# Side-chain requirements of a minibinder against a mannitol repressor

The target was a mannitol repressor from Burkholderiales, possibly a single domain of the full protein. Its binding site was a mostly helical surface bordered by loops.

Target sequence: MNEIQKAHARFVEEMGVVDNTVHVLLKGHLLIEEALSRIIDQFVFHREHVAEARLSFAGKVHLCRALCLRKNDLGEWDLIAALNAFRNVIAHTLQSPQRARKFDRVKEIYLREAATMSGIEDVRESSEADVVLLACGHCLGFLSSFEGDARVFRQLVFNMDRSLNPELTPFDL

Starting binder, 71 residues: MTEEEKKQVERVKELAKELADEYFEEFIKKNDGGLSPKEKKRIKRALLAFNEAAAKHRAHFLNRYSDFFDF

Predicted complex (target, then binder):
């Protein structure tokens, strides 16, 4: 729960006062990329080499999808990709058919993946900015759960390394 | 949906609501003078979406492995 609580606080701090689609999407996209990076960092022992790889957002998504155990086919990956596609279009065009299609895809996937969520019936009438905010929240909730799994895995590796190599300097958790 | 799956969904929603209420109250304390009723409702919806997604992906884990987390 500590990592979920931290992600919660950051989400509230960054998103609590934003009000238009562009601002919500750009901030939400940045928070999602940060979460992807934190997940990758749990699986590596020399984080400077990950930084040197200069992974794009899409590269981070593909790597995280490869690293997750039995979670590679979840619809949340489609939602993250749809938010990235929408972010790429919104940076170059405002009020275009391409922009509208990218938003519609985000909304479609969110309604599908969050079908059992509280208040989901009200989302159909929500503003574009609110739908994006909800979609970003959903993605971050998913990624926070995955980050928790990654931290457990890293802790198990650490404990095994300490047991087998007590004379060596511990790697950083 | 099976009866067990319905119970899992309801457990997920209850947990998510408790977390959302806690963080919502902290957020409101920090921003009370600057938020309209609509803005408060907006962020509470988003917090709930966050928490229900997090809980959704741990629902089978919590239900199947509850004995390991019963401290």

All structures and binding effects described here came from computational prediction, not from laboratory experiments.

In the starting model, the binder's second helix lay along the target helix bearing L133, G137 and G141, while K13 of the binder's first helix reached the target loop at T116. Each mutant was made from, and compared with, the best design up to that point, called the current lead. All edits were in the binder.

## 1. R42→A + R45→H + E52→Q + A54→I

Binder R42 formed a salt bridge with target D130, R45 and E52 hydrogen-bonded to target S126 and S118 respectively, and A54 rested on target G141. The four edits yielded a binder predicted to grip the target far less firmly than the starting design, which remained the current lead. No reliable binding arrangement emerged. Lost polar contacts and crowding at position 54 were both plausible causes, but could not be separated.

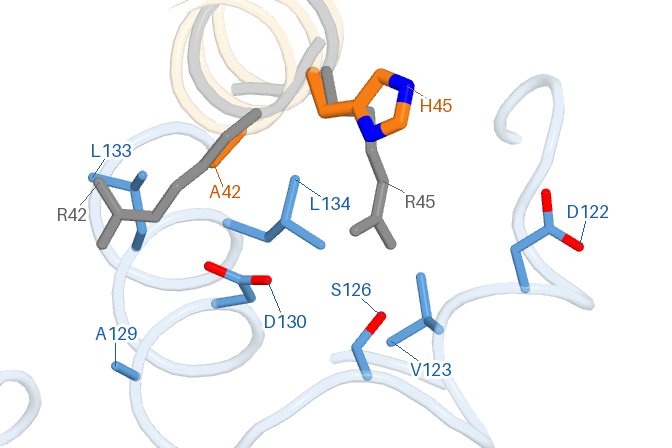
R42→A and R45→H near target S126, D130, L133 and L134, with old side chains gray, new ones orange and target residues blue. In every panel, a dashed line is a polar contact in that particular model; the text counts only contacts that most of the models share.

## 2. L47→T

Binder L47, in the second helix, had no consistent target contact. The interaction made by the L47→T variant gained predicted strength over the current lead, and the edit was kept. T47 packed against target H8 and hydrogen-bonded to it, suggesting that a small hydroxyl-bearing side chain suited this histidine. Hydrogen bonds also appeared from binder E26 to target Q5, and from binder R42 to the backbone of target M15 and G16.

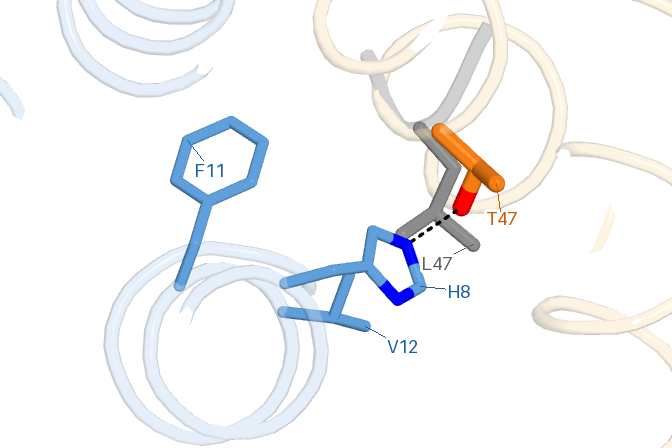
L47→T beside target H8, F11 and V12.

## 3. H57→Y

Binder H57 lay against target L74, E76 and F142 and hydrogen-bonded to the glutamate. With H57→Y, the binder was predicted to be on par with the current lead, which stayed unchanged. Tyrosine preserved those contacts, apparently substituting one polar ring for another, although a backbone hydrogen bond to target K71 and the bond from binder E26 to target Q5 disappeared.

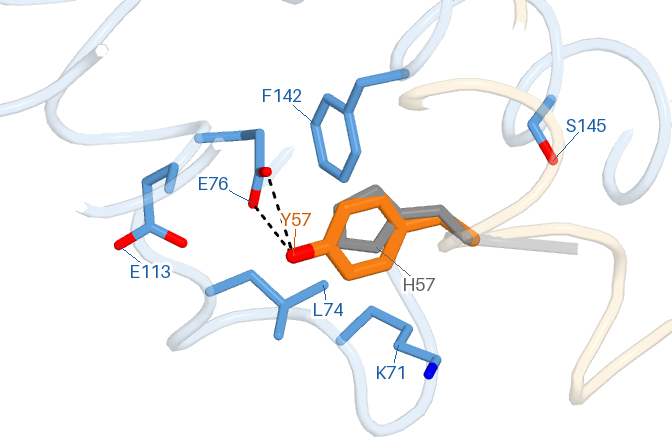
H57→Y among target K71, L74, E76 and F142.

## 4. E18→K

Binder E18, in the first helix, made no lasting contact with the target. E18→K yielded a binder expected to grip just as firmly as the current lead, and was not retained. Lysine found no partner either, which probably explained why reversing the charge mattered so little.

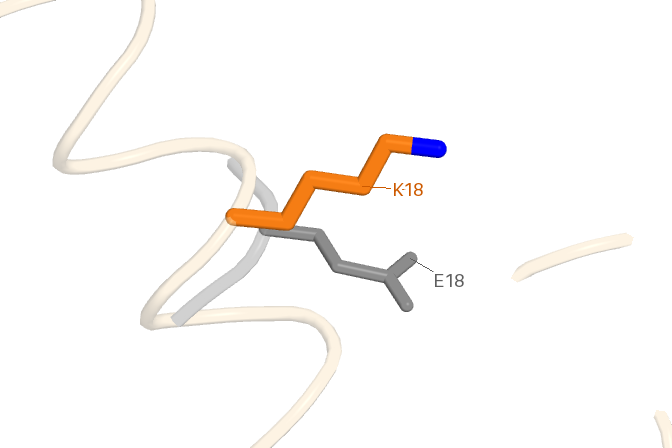
E18→K, with no target residue close enough to be drawn.

## 5. K13→S + E52→R + A53→Q + A54→G

Binder K13 and E52 hydrogen-bonded to target T116 and S118 respectively. Both alanines touched target G141, and A53 also met target H138. The modelled interaction lost a great deal of strength against the current lead, and the mutant was discarded. No dependable pose remained. The edits may have both released the target loop and disturbed the close fit between helices, though their individual shares were unknown.

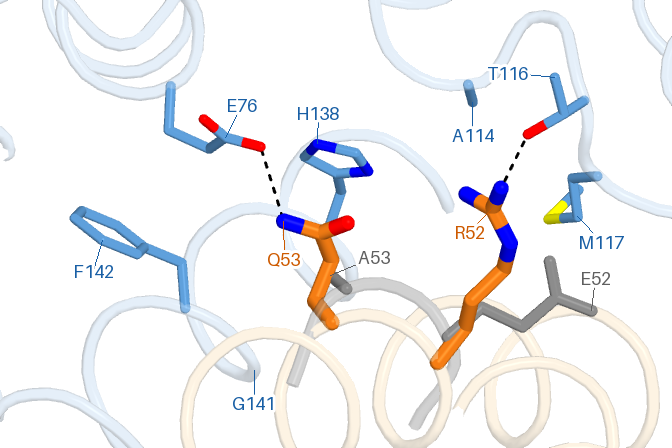
A53→Q and E52→R near target M117, H138 and G141.

## 6. R45→P + A54→T

Binder R45 engaged target S126, D130 and L134, while A54 sat against target G141. This pair gave a much poorer predicted binder than the current lead and was dropped. The binder could not be placed with confidence. Proline lacks the backbone NH that sustains a helix, and threonine adds a branch where space looked tight, so either could have contributed.

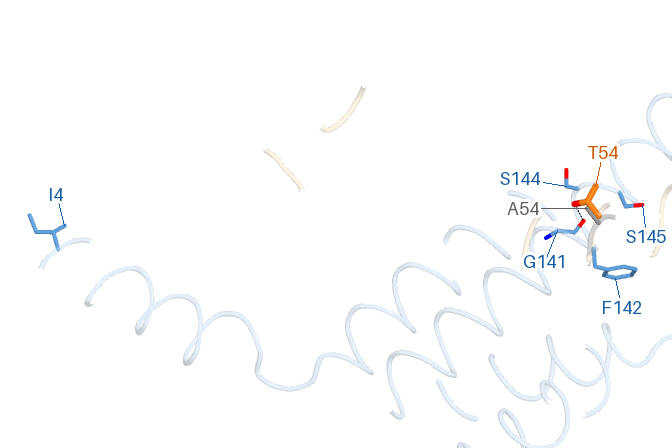
A54→T near target I4, G141, S144 and S145.

## 7. Y23→W + F27→Y + K56→R + D67→R

Binder Y23 touched target Q5 and H8, F27 touched target V12, and K56 formed salt bridges with target E76 and E113. Binder D67 had no regular partner. Together the edits yielded a binder computed to grip more firmly than the current lead, and all four were carried forward.

W23 covered target H8, A9 and V12, and Y27 stayed on that valine. R56 kept the salt bridge to target E76 and added a hydrogen bond to target T116, while R67 remained unengaged. Binder N51 gained a bond to target H8, and binder E26 lost its bond to target Q5. The broader ring or arginine's extra hydrogen-bond donors may have helped, but neither was tested alone.

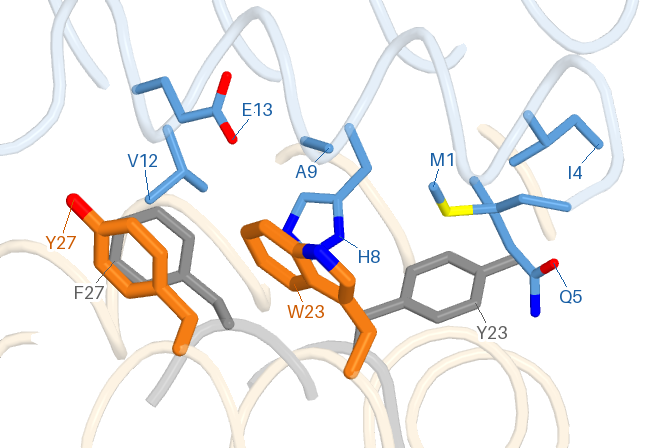
Y23→W and F27→Y facing target Q5, H8, A9 and V12.

## 8. V9→I

Binder V9 packed against target T116. The V9→I variant kept the predicted strength of the current lead and was not adopted. Isoleucine touched the same threonine, so its extra carbon seemed to add little. Elsewhere, binder R42 lost its bond to the backbone of target M15.

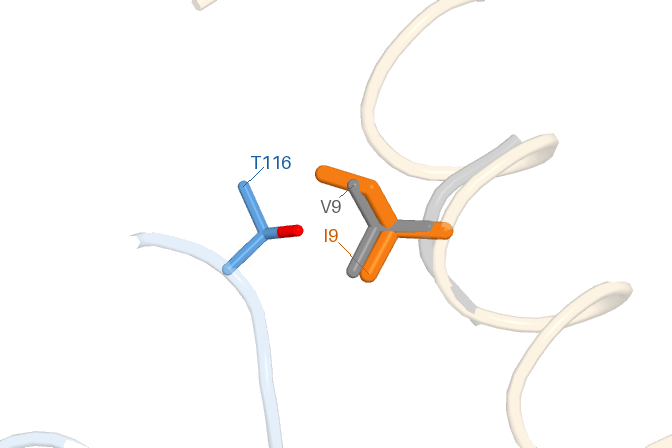
V9→I next to target T116.

## 9. K13→S

Binder K13 donated a hydrogen bond to the backbone of target T116. K13→S made what was predicted to be a poorer binder than the current lead, so lysine stayed. Serine held no stable contact, probably because it was too short to reach. Binder V9 also left target T116, and binder E52 lost its bond to the backbone of target S118, suggesting that lysine helped secure the whole loop.

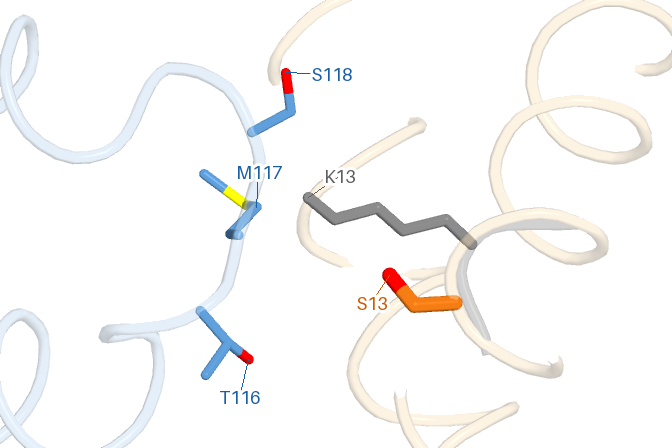
K13→S beside target T116, M117 and S118.

## 10. A49→V + H57→Y

Binder A49 touched target L134, while H57 hydrogen-bonded to target E76 and leaned on target F142. The pair yielded a binder modelled as gripping more firmly than the current lead, which it replaced.

V49 reached both target L134 and H138. Y57 lay against target K71, F142, S145 and F146 and hydrogen-bonded to target D149. Binder W23 exchanged target A9 and V12 for I4 and Q5. Since H57→Y alone had made no clear difference on an earlier lead, the gain may have reflected valine filling space, or tyrosine fitting differently in its new context.

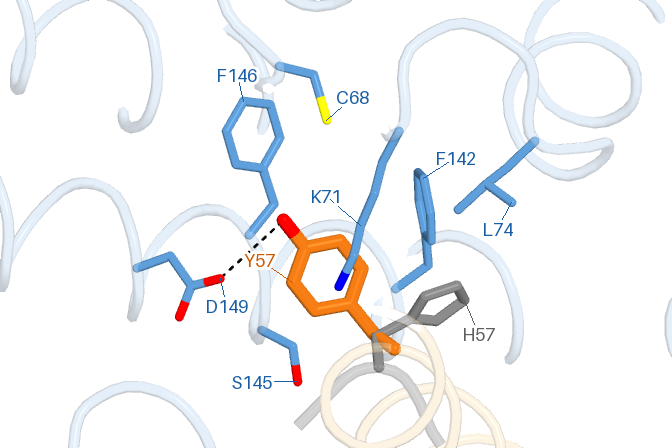
H57→Y among target K71, F142, S145, F146 and D149.

## 11. V9→Q + T47→N + E52→V + R64→E

Binder T47 and E52 hydrogen-bonded to target H8 and S118 respectively, whereas V9 and R64 only grazed target T116 and R70. The predicted interaction lost much of its strength against the current lead, and the edits were rejected.

Q9 and N47 made no persistent contacts, V52 retained only packing against target M117, and binder K13 lost its hold on the loop. E64 gained a salt bridge to target R70, but this apparently could not offset the loss of the established hydrogen bonds.

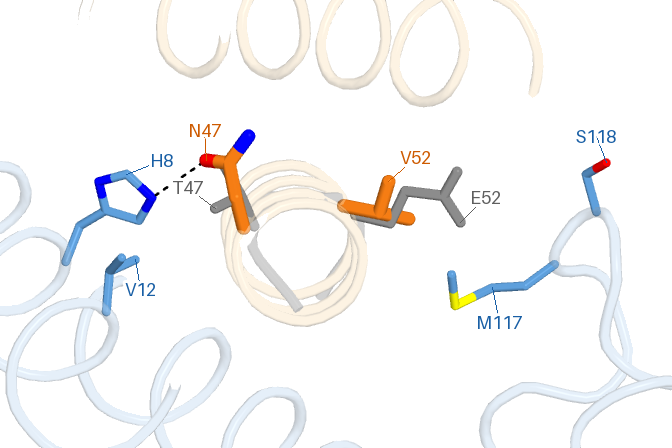
E52→V and T47→N with target H8, V12, M117 and S118.

## 12. F61→L

Binder F61, near the end of the second helix, rested on target K71. F61→L left the binder on par with the current lead in the prediction, and this mutant was set aside. Leucine only brushed the lysine, which suggested that the aromatic contact contributed little.

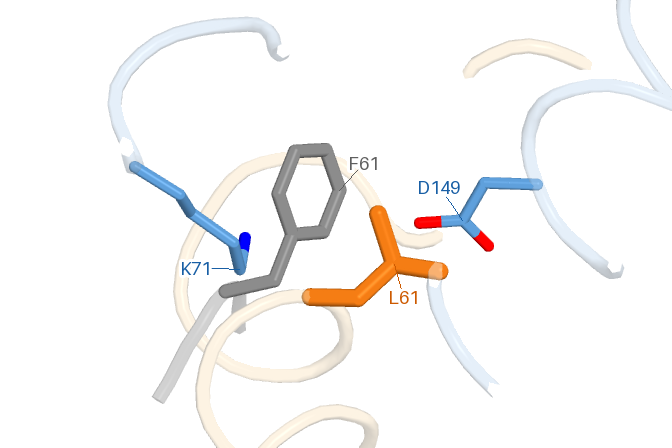
F61→L near target K71 and D149.

## 13. A54→V

Binder A54 packed against target G141, and its backbone hydrogen-bonded to target S145. A54→V yielded a binder predicted to grip less firmly than the current lead, so alanine was retained. Valine kept both contacts and added target I4, while binder R56 lost a hydrogen bond to target H138. Glycine lets helices approach closely, and a branched side chain may have disturbed that fit despite touching more residues.

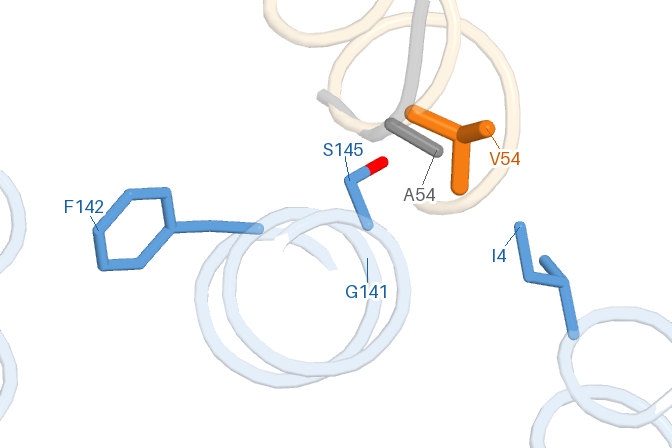
A54→V facing target I4, G141, F142 and S145.

## 14. N51→V + F61→L + L62→T + N63→G

Of these four binder residues, only F61 consistently touched the target, at K71. The variant's computed interaction gained strength over the current lead, and all four edits were kept. L61 packed against the same lysine and the other three remained without steady partners, so the contacts did not explain the gain. F61→L alone had been neutral, implying a role for at least one other edit, perhaps through the binder's own conformation.

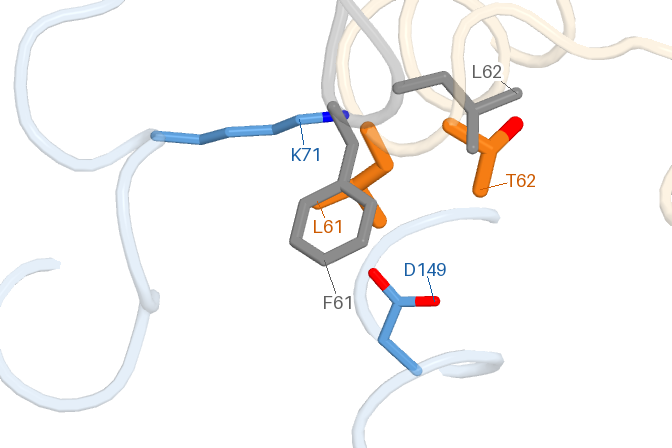
F61→L and L62→T near target K71 and D149.

## 15. V9→I + A54→V

Binder V9 lay just within reach of target T116, and A54 met target G141 and S145. The double mutant was expected to bind about as well as the current lead and was not taken forward. I9 packed against target T116, and V54 against target I4 and G141, but the backbone bond from position 54 to target S145 was lost. Valine's earlier cost thus seemed to depend on context, possibly being offset by I9 or by the edits adopted in between.

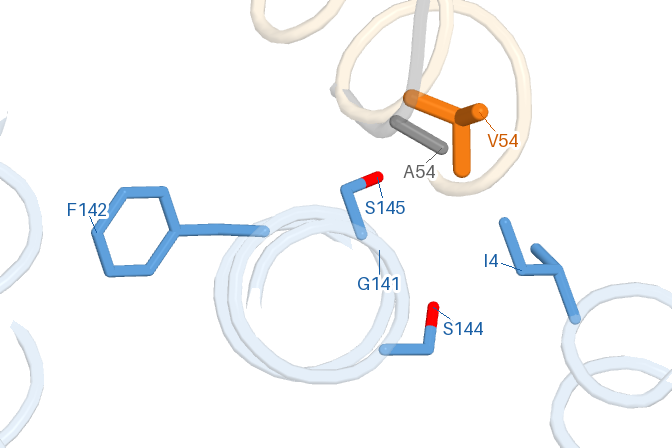
A54→V beside target I4, G141, S144 and S145.

## 16. R45→K + L48→R + R56→Y + Y57→K

Binder R45 and R56 formed salt bridges with target D130 and E76 respectively. Y57 contacted the patch around target F142 and D149, and L48 skimmed target S118. The edits yielded a binder predicted to hold less firmly than the current lead and were discarded.

K45 kept only target L134, Y56 kept only target M117, and R48 remained marginal. K57 took up a salt bridge with target E76 but no longer reached target F146 or D149. Losing both arginines' polar networks was a plausible cause, though no edit was isolated.

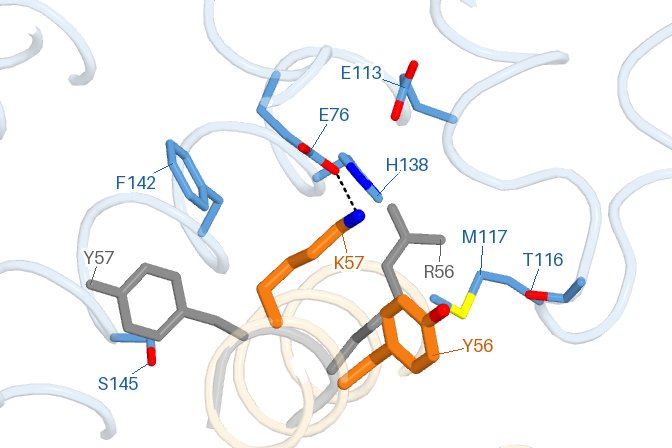
Y57→K and R56→Y among target E76, E113, M117, H138 and F142.

## 17. F68→I + F69→T

Binder F68 and F69, in the third helix, had no sustained target contacts. The modelled interaction kept the strength of the current lead, which was left in place. Neither replacement engaged the target, consistent with both positions lying outside the interface.

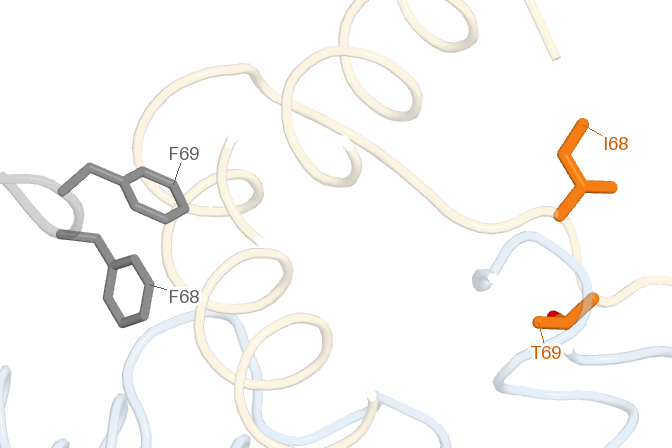
F68→I and F69→T, with the old binder superimposed on the new pose and no target residue near enough to draw.

## 18. W23→F + V49→T + F50→Y + Y57→R

Binder W23 touched target I4, Q5 and H8, and V49 touched target L134 and H138. F50 lay among target residues including F11, L140 and G141, while Y57 hydrogen-bonded to target D149. The mutant was predicted to be on par with the current lead and was not adopted.

F23 and T49 kept their predecessors' partners. Y50 added hydrogen bonds to target S144 and the backbone of target I4 and H8, and R57 formed a salt bridge with target D149. Binder E26 and A54 lost their bonds to target Q5 and S145, so gains and losses may have balanced over largely conserved packing.

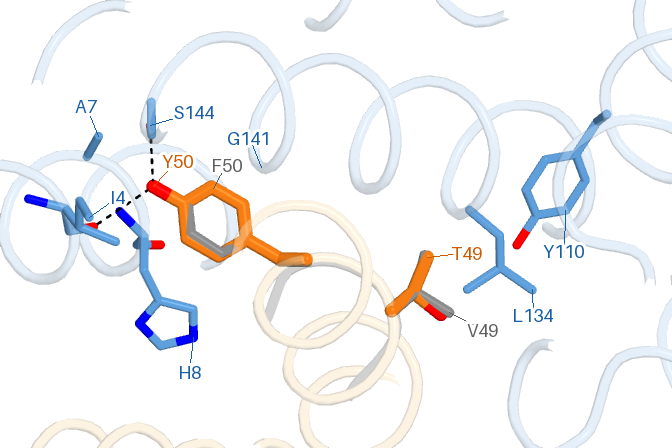
F50→Y and V49→T near target I4, H8, L134, G141 and S144.

## The final design and what the predictions favored

The best design was mutant 14, predicted to bind far better than the start and modelled with a confident interface. It carried Y23→W + F27→Y + L47→T + A49→V + N51→V + K56→R + H57→Y + F61→L + L62→T + N63→G + D67→R.

Final sequence: MTEEEKKQVERVKELAKELADEWFEEYIKKNDGGLSPKEKKRIKRATLVFVEAAARYRAHLTGRYSRFFDF

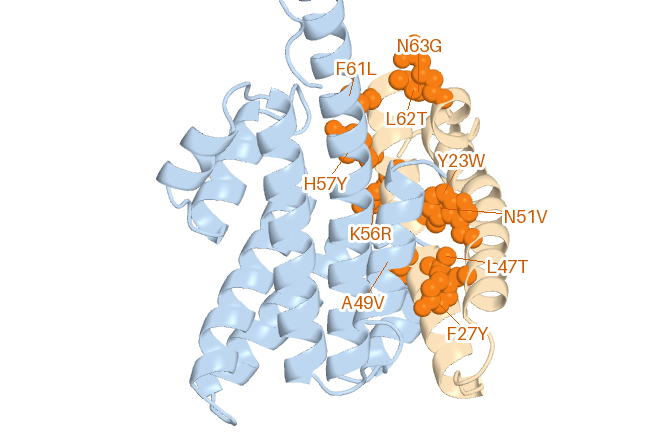
The final complex, with the target pale blue, the binder pale orange and side chains that differ from the start shown as orange spheres.

The predictions favored a binder helix fitted closely over target G137 and G141, with an aromatic ring at position 50, alanines at 53 and 54, and a compact branched residue at 49. Threonine at 47, paired with target H8, gave the only gain traced to a single edit. Aromatic residues at binder positions 23 and 27 covered the target's first helix.

Around this core, the favored designs used long polar side chains: binder K13 and E52 for the target loop from T116 to S118, R42 and R45 for target D130, and R56 for target E76. Binder position 57 accommodated tyrosine or, alongside other edits, arginine, both reaching target F142 and D149. The edits tried at binder positions 18, 68 and 69 made little difference.

The predictions argued against shortening binder K13, against enlarging A54, where valine was neutral at best, and against combinations that removed the hydrogen bonds made by binder positions 45, 47, 52 or 56, even when a new salt bridge formed elsewhere.